Client: The target is 8-oxo-dGTP diphosphatase from Alphaproteobacteria.

Target sequence: MRRFGERYVQGAPYRDRPGAYGIIGDGAGRILLAHSTGKDGGWLLPGGGVDPGEGPVAALHREVMEETGWRIAPRRRLTVYQRYVFMPDYGWWARKVCHIYLARAVLPLRDPTEPDHTPIWLSADEAARRLTVGAEAHALRTLIRSGVSF

Starting binder: LKELIAEAQKIAKRLANVVNSPAKPTPEDKKLAKDAEAMHDELIKQRDELIASGDTSDEAKSYIAQMENLISLLGFLIDAAKKK

Consultant: All the structures and binding effects here are computed, not measured.

Client: In the binder, Lys13 on helix 1 hydrogen-bonds to the target's Glu114 and His117 backbone and rests on Pro115, while Leu70 on helix 3 touches target Thr37. What do Lys13Gln and Leu70Tyr do to affinity?

Consultant: They are predicted to reduce it. Tyr70 hydrogen-bonds to Thr37, but binder Gln9 stops doing so, and Gln13 only grazes the target. Lysine's reach and charge may suit those backbone oxygens better, though either substitution could be responsible.

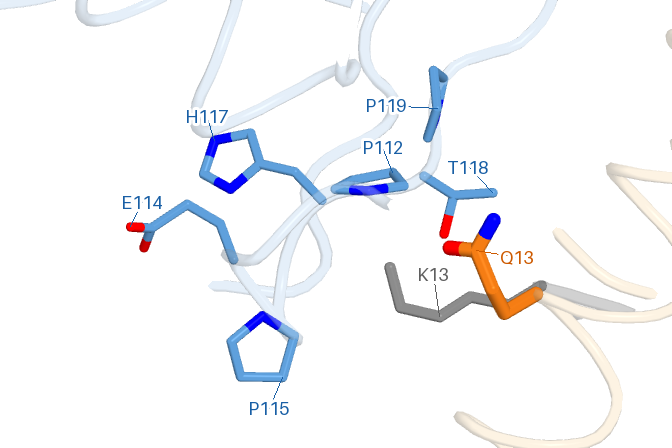
Lys13Gln near target Glu114, Pro115 and His117, with the old side chain gray, the new one orange and target residues blue. Throughout, dashed lines are the polar contacts of just the one model drawn; the description keeps to bonds found in a majority of the models.

Client: Binder Gln9 hydrogen-bonds to target Thr37, and binder Asn69 to the backbone of Thr37 and Gly38. Does Gln9Arg with Asn69Asp sacrifice binding strength?

Consultant: Yes, predicted strength falls. The binder sits differently, with Arg9 bonding to the target's Val106 backbone and Asp69 forming a salt bridge with its Arg75.

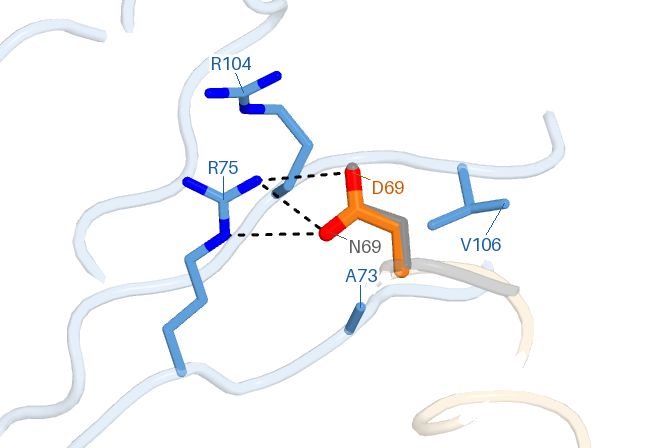
Asn69Asp near target Ala73, Arg75 and Arg104, with the old binder overlaid on the new pose.

Client: Does Asn69Asp alone, at that same contact with the target's Thr37 loop, improve binding?

Consultant: No, it makes predicted binding far worse. The binder again shifts, pairing Asp69 with target Arg75. Asparagine can donate hydrogen bonds to backbone oxygens and aspartate cannot, which probably makes the original site less welcoming.

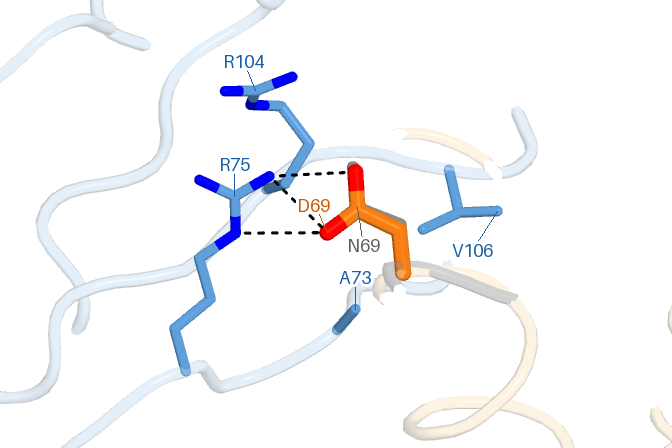
Asn69Asp beside target Arg75 and Arg104, with the old binder superimposed on the new pose.

Client: Binder Asn20 hydrogen-bonds to the target's Pro119 and Trp121 backbone, and binder Ser72 to its Trp43. Asn20Glu with Ser72Met: gain, loss or wash?

Consultant: A large predicted loss, with no reliable placement of the binder. Both side chains give up the ability to donate a hydrogen bond, but their effects cannot be separated.

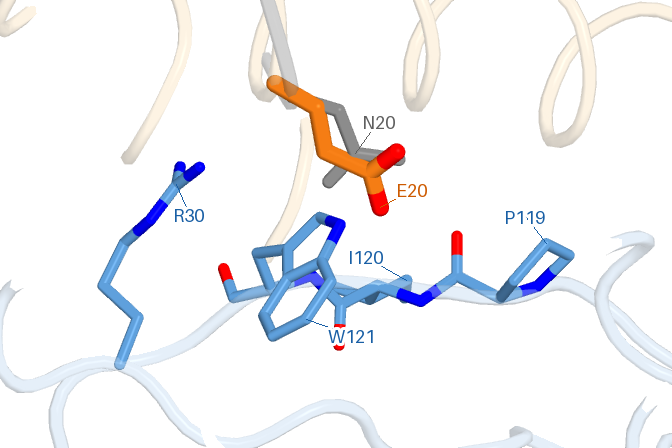
Asn20Glu near target Pro119 and Trp121, with the variant laid onto the earlier design's pose.

Client: Gln9Phe and Asn20Met replace the binder's amides at target Thr37 and Trp121. Would that variant outcompete the working design, still our starting sequence?

Consultant: No, it is expected to lose. Phe9 lies against target Thr37 and Asp116, and Met20 against Ile120 and Trp121. Nonpolar contact apparently fails to repay the lost hydrogen bonds.

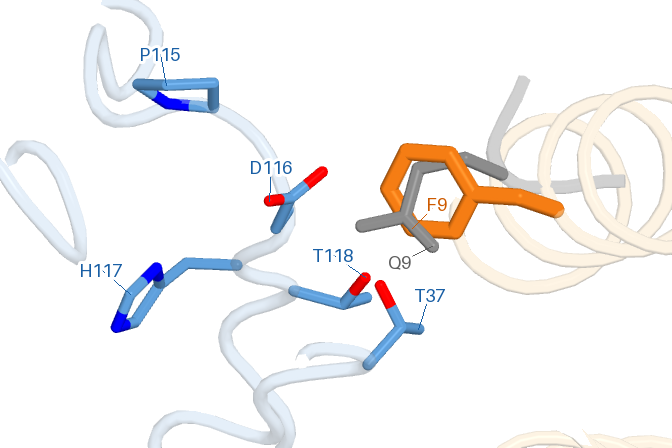
Gln9Phe beside target Thr37 and Asp116.

Client: Binder Ala12 just brushes target Thr118, as binder Leu77 does Ile120. How do Ala12Val and Leu77Phe affect affinity?

Consultant: They lower it in the prediction. Phe77 settles against Thr118 and Ile120, but Val12 finds no lasting partner, and binder Asn20 loses its backbone bonds. The added bulk may nudge helix 1 out of position.

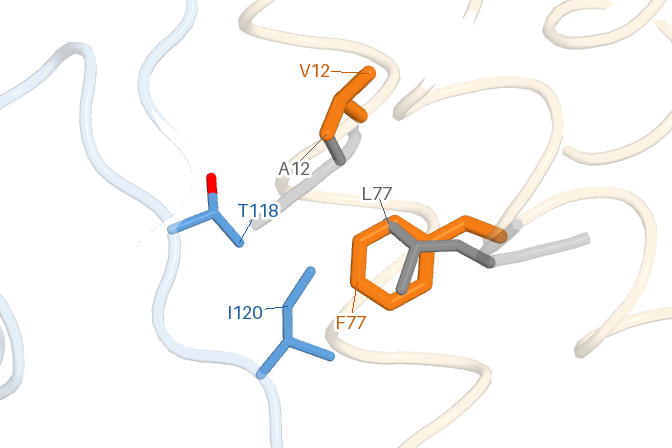
Leu77Phe and Ala12Val near target Thr118 and Ile120.

Client: Does pairing Gln9Arg with Asn20Glu, at the binder's hydrogen bonds to target Thr37, Pro119 and Trp121, cost binding strength?

Consultant: Yes, a great deal in the model. The binder adopts another pose, where Glu20 forms salt bridges with target Arg71 and Arg110, and Arg9 meets Val106 and Leu107. Those new pairings seem a poor trade for the original interface.

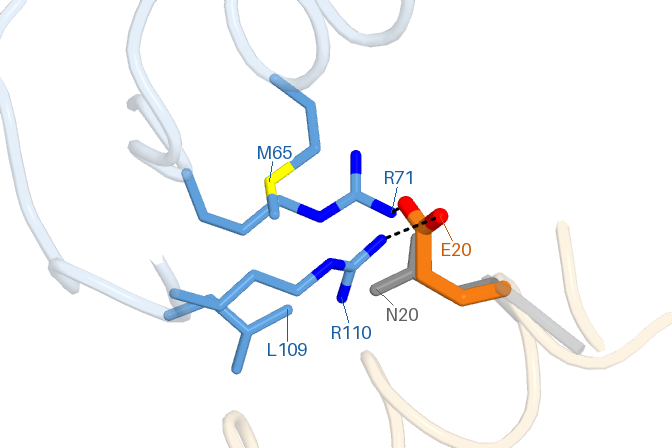
Asn20Glu near target Arg71 and Arg110, with the old binder overlaid on the new pose.

Client: Does Ala12Trp, where the binder only skims target Thr118, improve binding?

Consultant: No, computed binding is much worse. Trp12 touches Thr37 and hydrogen-bonds to Thr118, but binder Gln9 loses its bond to Thr37, and Lys13 its hold on Glu114 and Pro115. The large ring probably crowds out its neighbors' interactions.

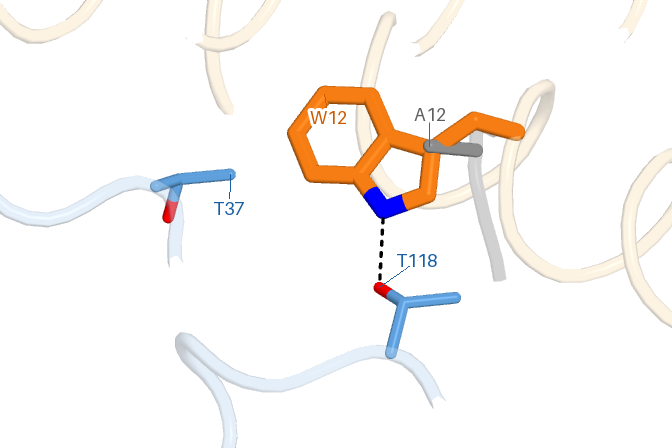
Ala12Trp with target Thr37 and Thr118.

Client: Binder Leu77 sits at the fringe of target Ile120. Is Leu77Arg a gain, loss or wash?

Consultant: A heavy predicted loss, and no dependable pose emerges. A charge may be unwelcome beside that hydrophobic residue, but so faint an original contact hardly explains the size of the effect.

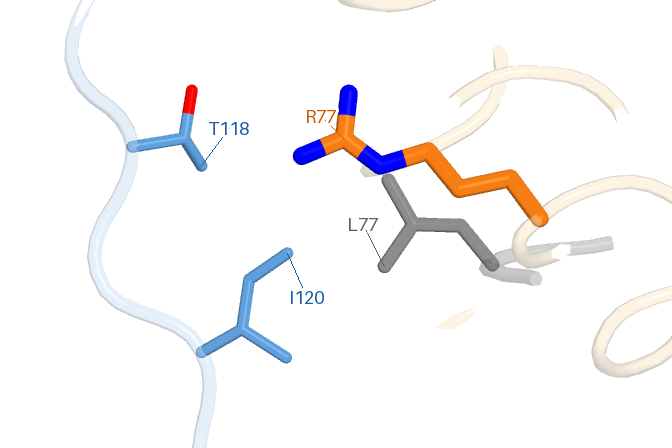
Leu77Arg near target Thr118 and Ile120.

Client: Binder Phe76 nestles among target Trp43, Ile120, Leu122 and Arg130, while Asn20 holds the target's backbone at Pro119 and Trp121. Would Asn20Trp with Phe76Met beat the working design?

Consultant: No, it is predicted to lose badly, with no convincing bound arrangement. It disturbs both a polar anchor and an aromatic contact, and either could be the cause.

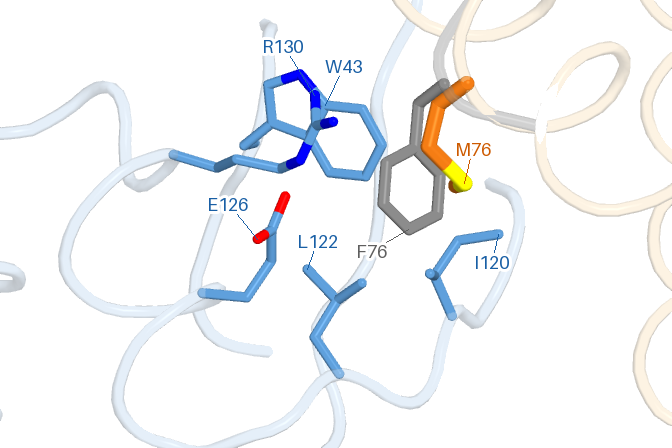
Phe76Met among target Trp43, Ile120, Leu122 and Arg130.

Client: Binder Ala16 grazes target Thr118 and Pro119, and Asn69 bonds to the target's Thr37 loop. What happens to affinity with Ala16Leu and Asn69Arg?

Consultant: Predicted affinity drops sharply. Leu16 reaches target Ile120, and Arg69 keeps a bond to Gly38 while extending to Gly41 and Gly42. However, binder Asn20 loses both backbone bonds, perhaps because the larger side chains prop the surfaces apart.

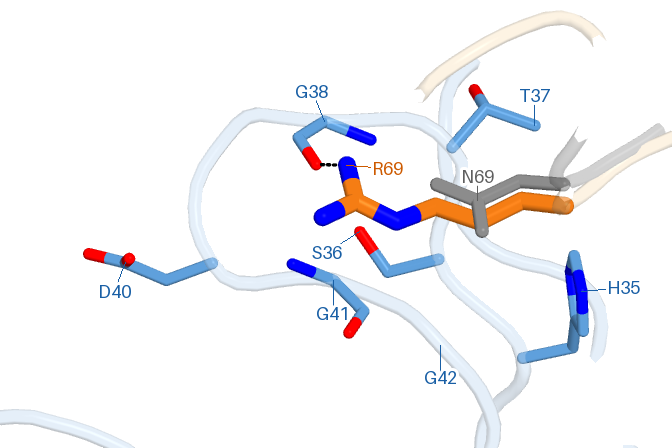
Asn69Arg beside target Thr37, Gly38, Gly41 and Gly42.

Client: Does Ala16Ile alone, at that light contact with target Thr118 and Pro119, sacrifice strength?

Consultant: Yes, the modelled loss is large. Ile16 presses on Thr118, while binder Lys13 lets go of Glu114, Pro115 and His117. As with position 12, a small side chain seems to let helix 1 lie close.

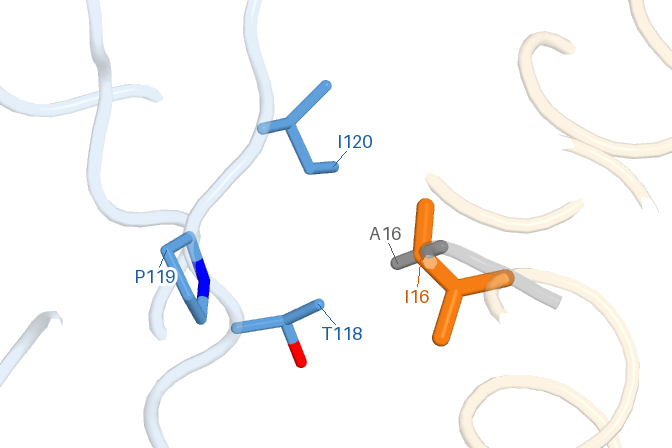
Ala16Ile beside target Thr118, Pro119 and Ile120.

Client: Binder Gln66, on helix 3, lies against target Thr37 and Gly38. Does Gln66Met improve binding?

Consultant: Yes, it is predicted to. Met66 rests on Gly38 and Lys39, and binder Phe76 picks up target Glu126. The glutamine made no hydrogen bond to the target, so a flexible nonpolar chain plausibly gives up little and fits against the lysine's hydrocarbon stem. Met66 joins the working design.

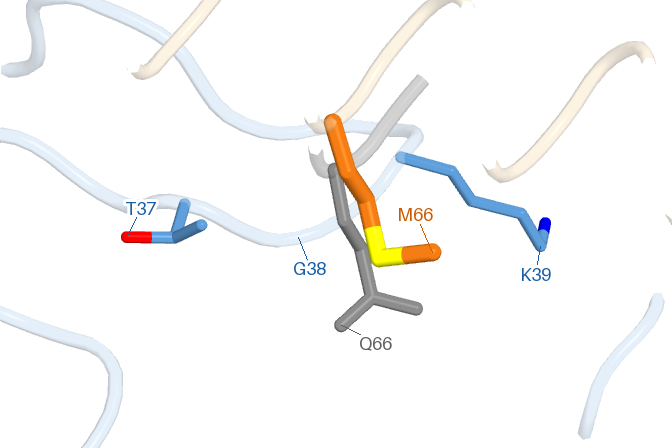
Gln66Met with target Thr37, Gly38 and Lys39.

Client: Binder Leu73 contacts target His35, Trp43 and Ile120, next to Phe76 in its patch around Leu122. Leu73Tyr with Phe76Met: gain, loss or wash?

Consultant: A large computed loss, leaving the binder's position uncertain. Tyrosine may be too big and polar here, or methionine a poor substitute for the ring.

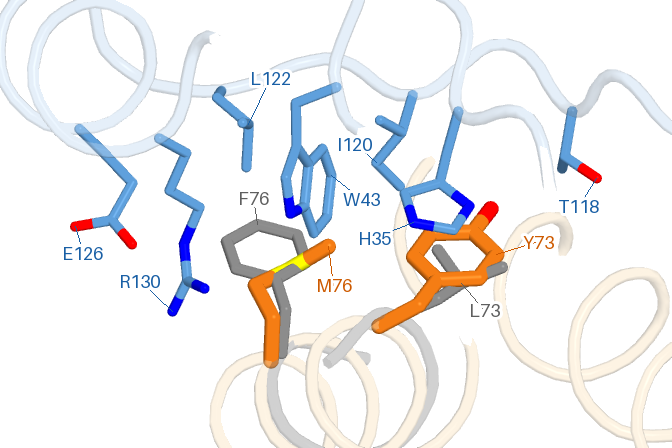
Phe76Met and Leu73Tyr near target His35, Trp43, Ile120 and Leu122.

Client: Would Asn20Met alone, replacing the binder's amide at target Pro119 and Trp121, outcompete the working design?

Consultant: No, it is expected to fall far behind. Met20 touches Ile120 but cannot replace the backbone hydrogen bonds. This isolates position 20 and suggests that a short amide, able to both donate and accept, suits this strand edge.

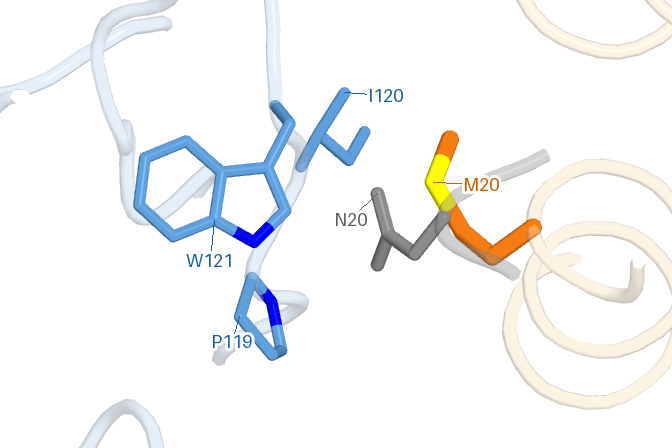
Asn20Met beside target Pro119, Ile120 and Trp121.

Client: Binder Phe76 contacts target Trp43, Ile120, Leu122, Glu126 and Arg130. What does Phe76Asn do to affinity?

Consultant: It reduces predicted affinity. Asn76 keeps only Trp43 and Arg130, although binder Leu77 now leans on Ile120. A small polar group probably leaves this largely hydrophobic patch poorly covered.

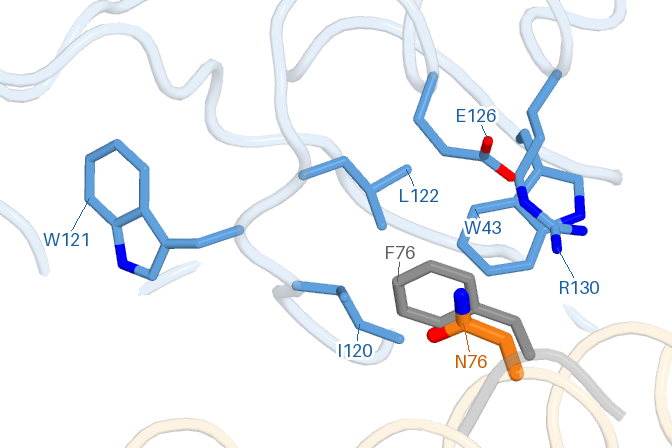
Phe76Asn among target Trp43, Ile120, Leu122 and Arg130.

Client: Do Ala12Leu, at the binder's faint contact with target Thr118, and Asn20Arg, at its bonds to Pro119 and Trp121, give up binding strength?

Consultant: Yes, a lot of it, by prediction. Leu12 scarcely reaches target Thr37, and Arg20 merely brushes Pro119. Being polar is apparently not enough at position 20, although the leucine may share the blame.

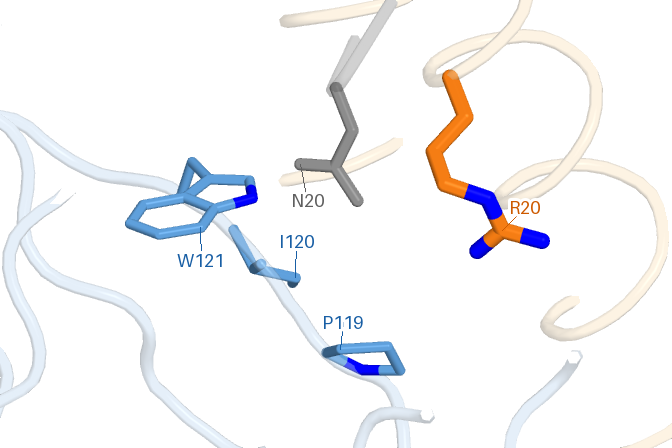
Asn20Arg near target Pro119, Ile120 and Trp121.

Client: Binder Ser72 hydrogen-bonds to target Trp43. Does Ser72Asp improve binding?

Consultant: No, it is roughly neutral in the model. Asp72 keeps the bond, presumably because either residue can accept one from the tryptophan's ring NH. Binder Leu73 loses Ile120 and Phe76 loses Glu126. The working design keeps serine.

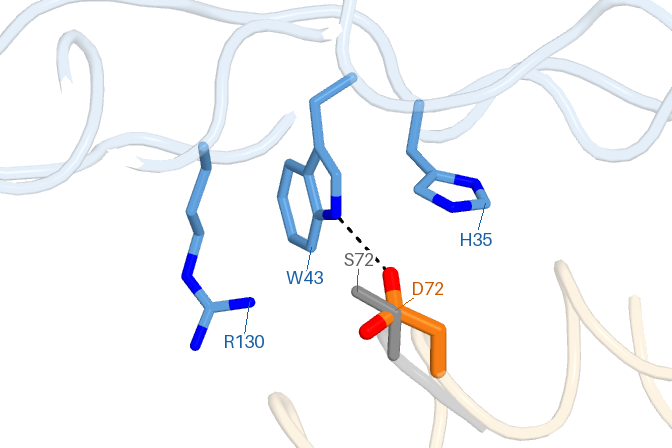
Ser72Asp with target His35, Trp43 and Arg130.

Client: In the working design, Gln9 hydrogen-bonds to target Thr37 and Thr118, and Ser72 to Trp43. Is Gln9Arg with Ser72Asp a gain, loss or wash?

Consultant: A predicted gain, and both are kept. Arg9 bonds to Thr37 and its backbone and lies against Asp116, while Asp72 holds Trp43, although binder Leu73 slips off Trp43 and Ile120. Since Ser72Asp alone is neutral, arginine's reach and charge near that acidic residue probably help, though the pair may act together. The earlier Arg9 variants also replace Asn69 or Asn20, which may explain their losses.

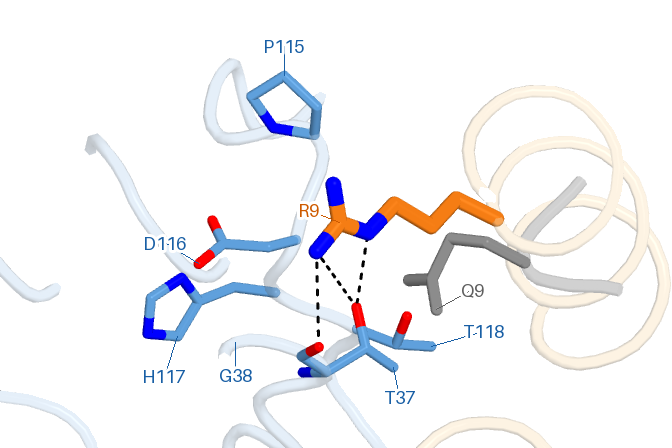
Gln9Arg beside target Thr37, Gly38 and Asp116.

Client: Which design comes out best overall?

Consultant: The one carrying Gln9Arg, Gln66Met and Ser72Asp. It is predicted to bind better than the start, with a confidently modelled interface.

Final binder: LKELIAEARKIAKRLANVVNSPAKPTPEDKKLAKDAEAMHDELIKQRDELIASGDTSDEAKSYIAMMENLIDLLGFLIDAAKKK

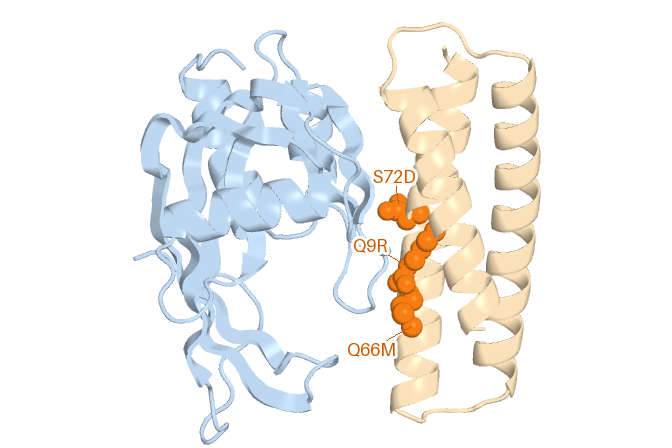
The whole final complex, with the target pale blue, the binder pale orange and side chains that differ from the start as orange spheres.

Client: So what does this target want from a binder?

Consultant: The predictions favor polar side chains that meet its backbone. On binder helix 1, that means Asn20 at target Pro119 and Trp121, Lys13 at Glu114 and His117, and Arg9 at Thr37, at least alongside Asp72. On helix 3, they favor Asn69 at the Thr37 and Gly38 loop, a flexible nonpolar Met66 against Lys39, and a small hydrogen-bond acceptor at 72 for Trp43. Aromatic Phe76 covers the patch around Ile120 and Leu122, with Leu73 nearby on His35.

They argue against enlarging binder Ala12 or Ala16, replacing Asn20, putting aspartate at 69 or arginine at 77, and making 76 small and polar. In these models, a new contact seldom pays when it costs existing hydrogen bonds to the target's backbone.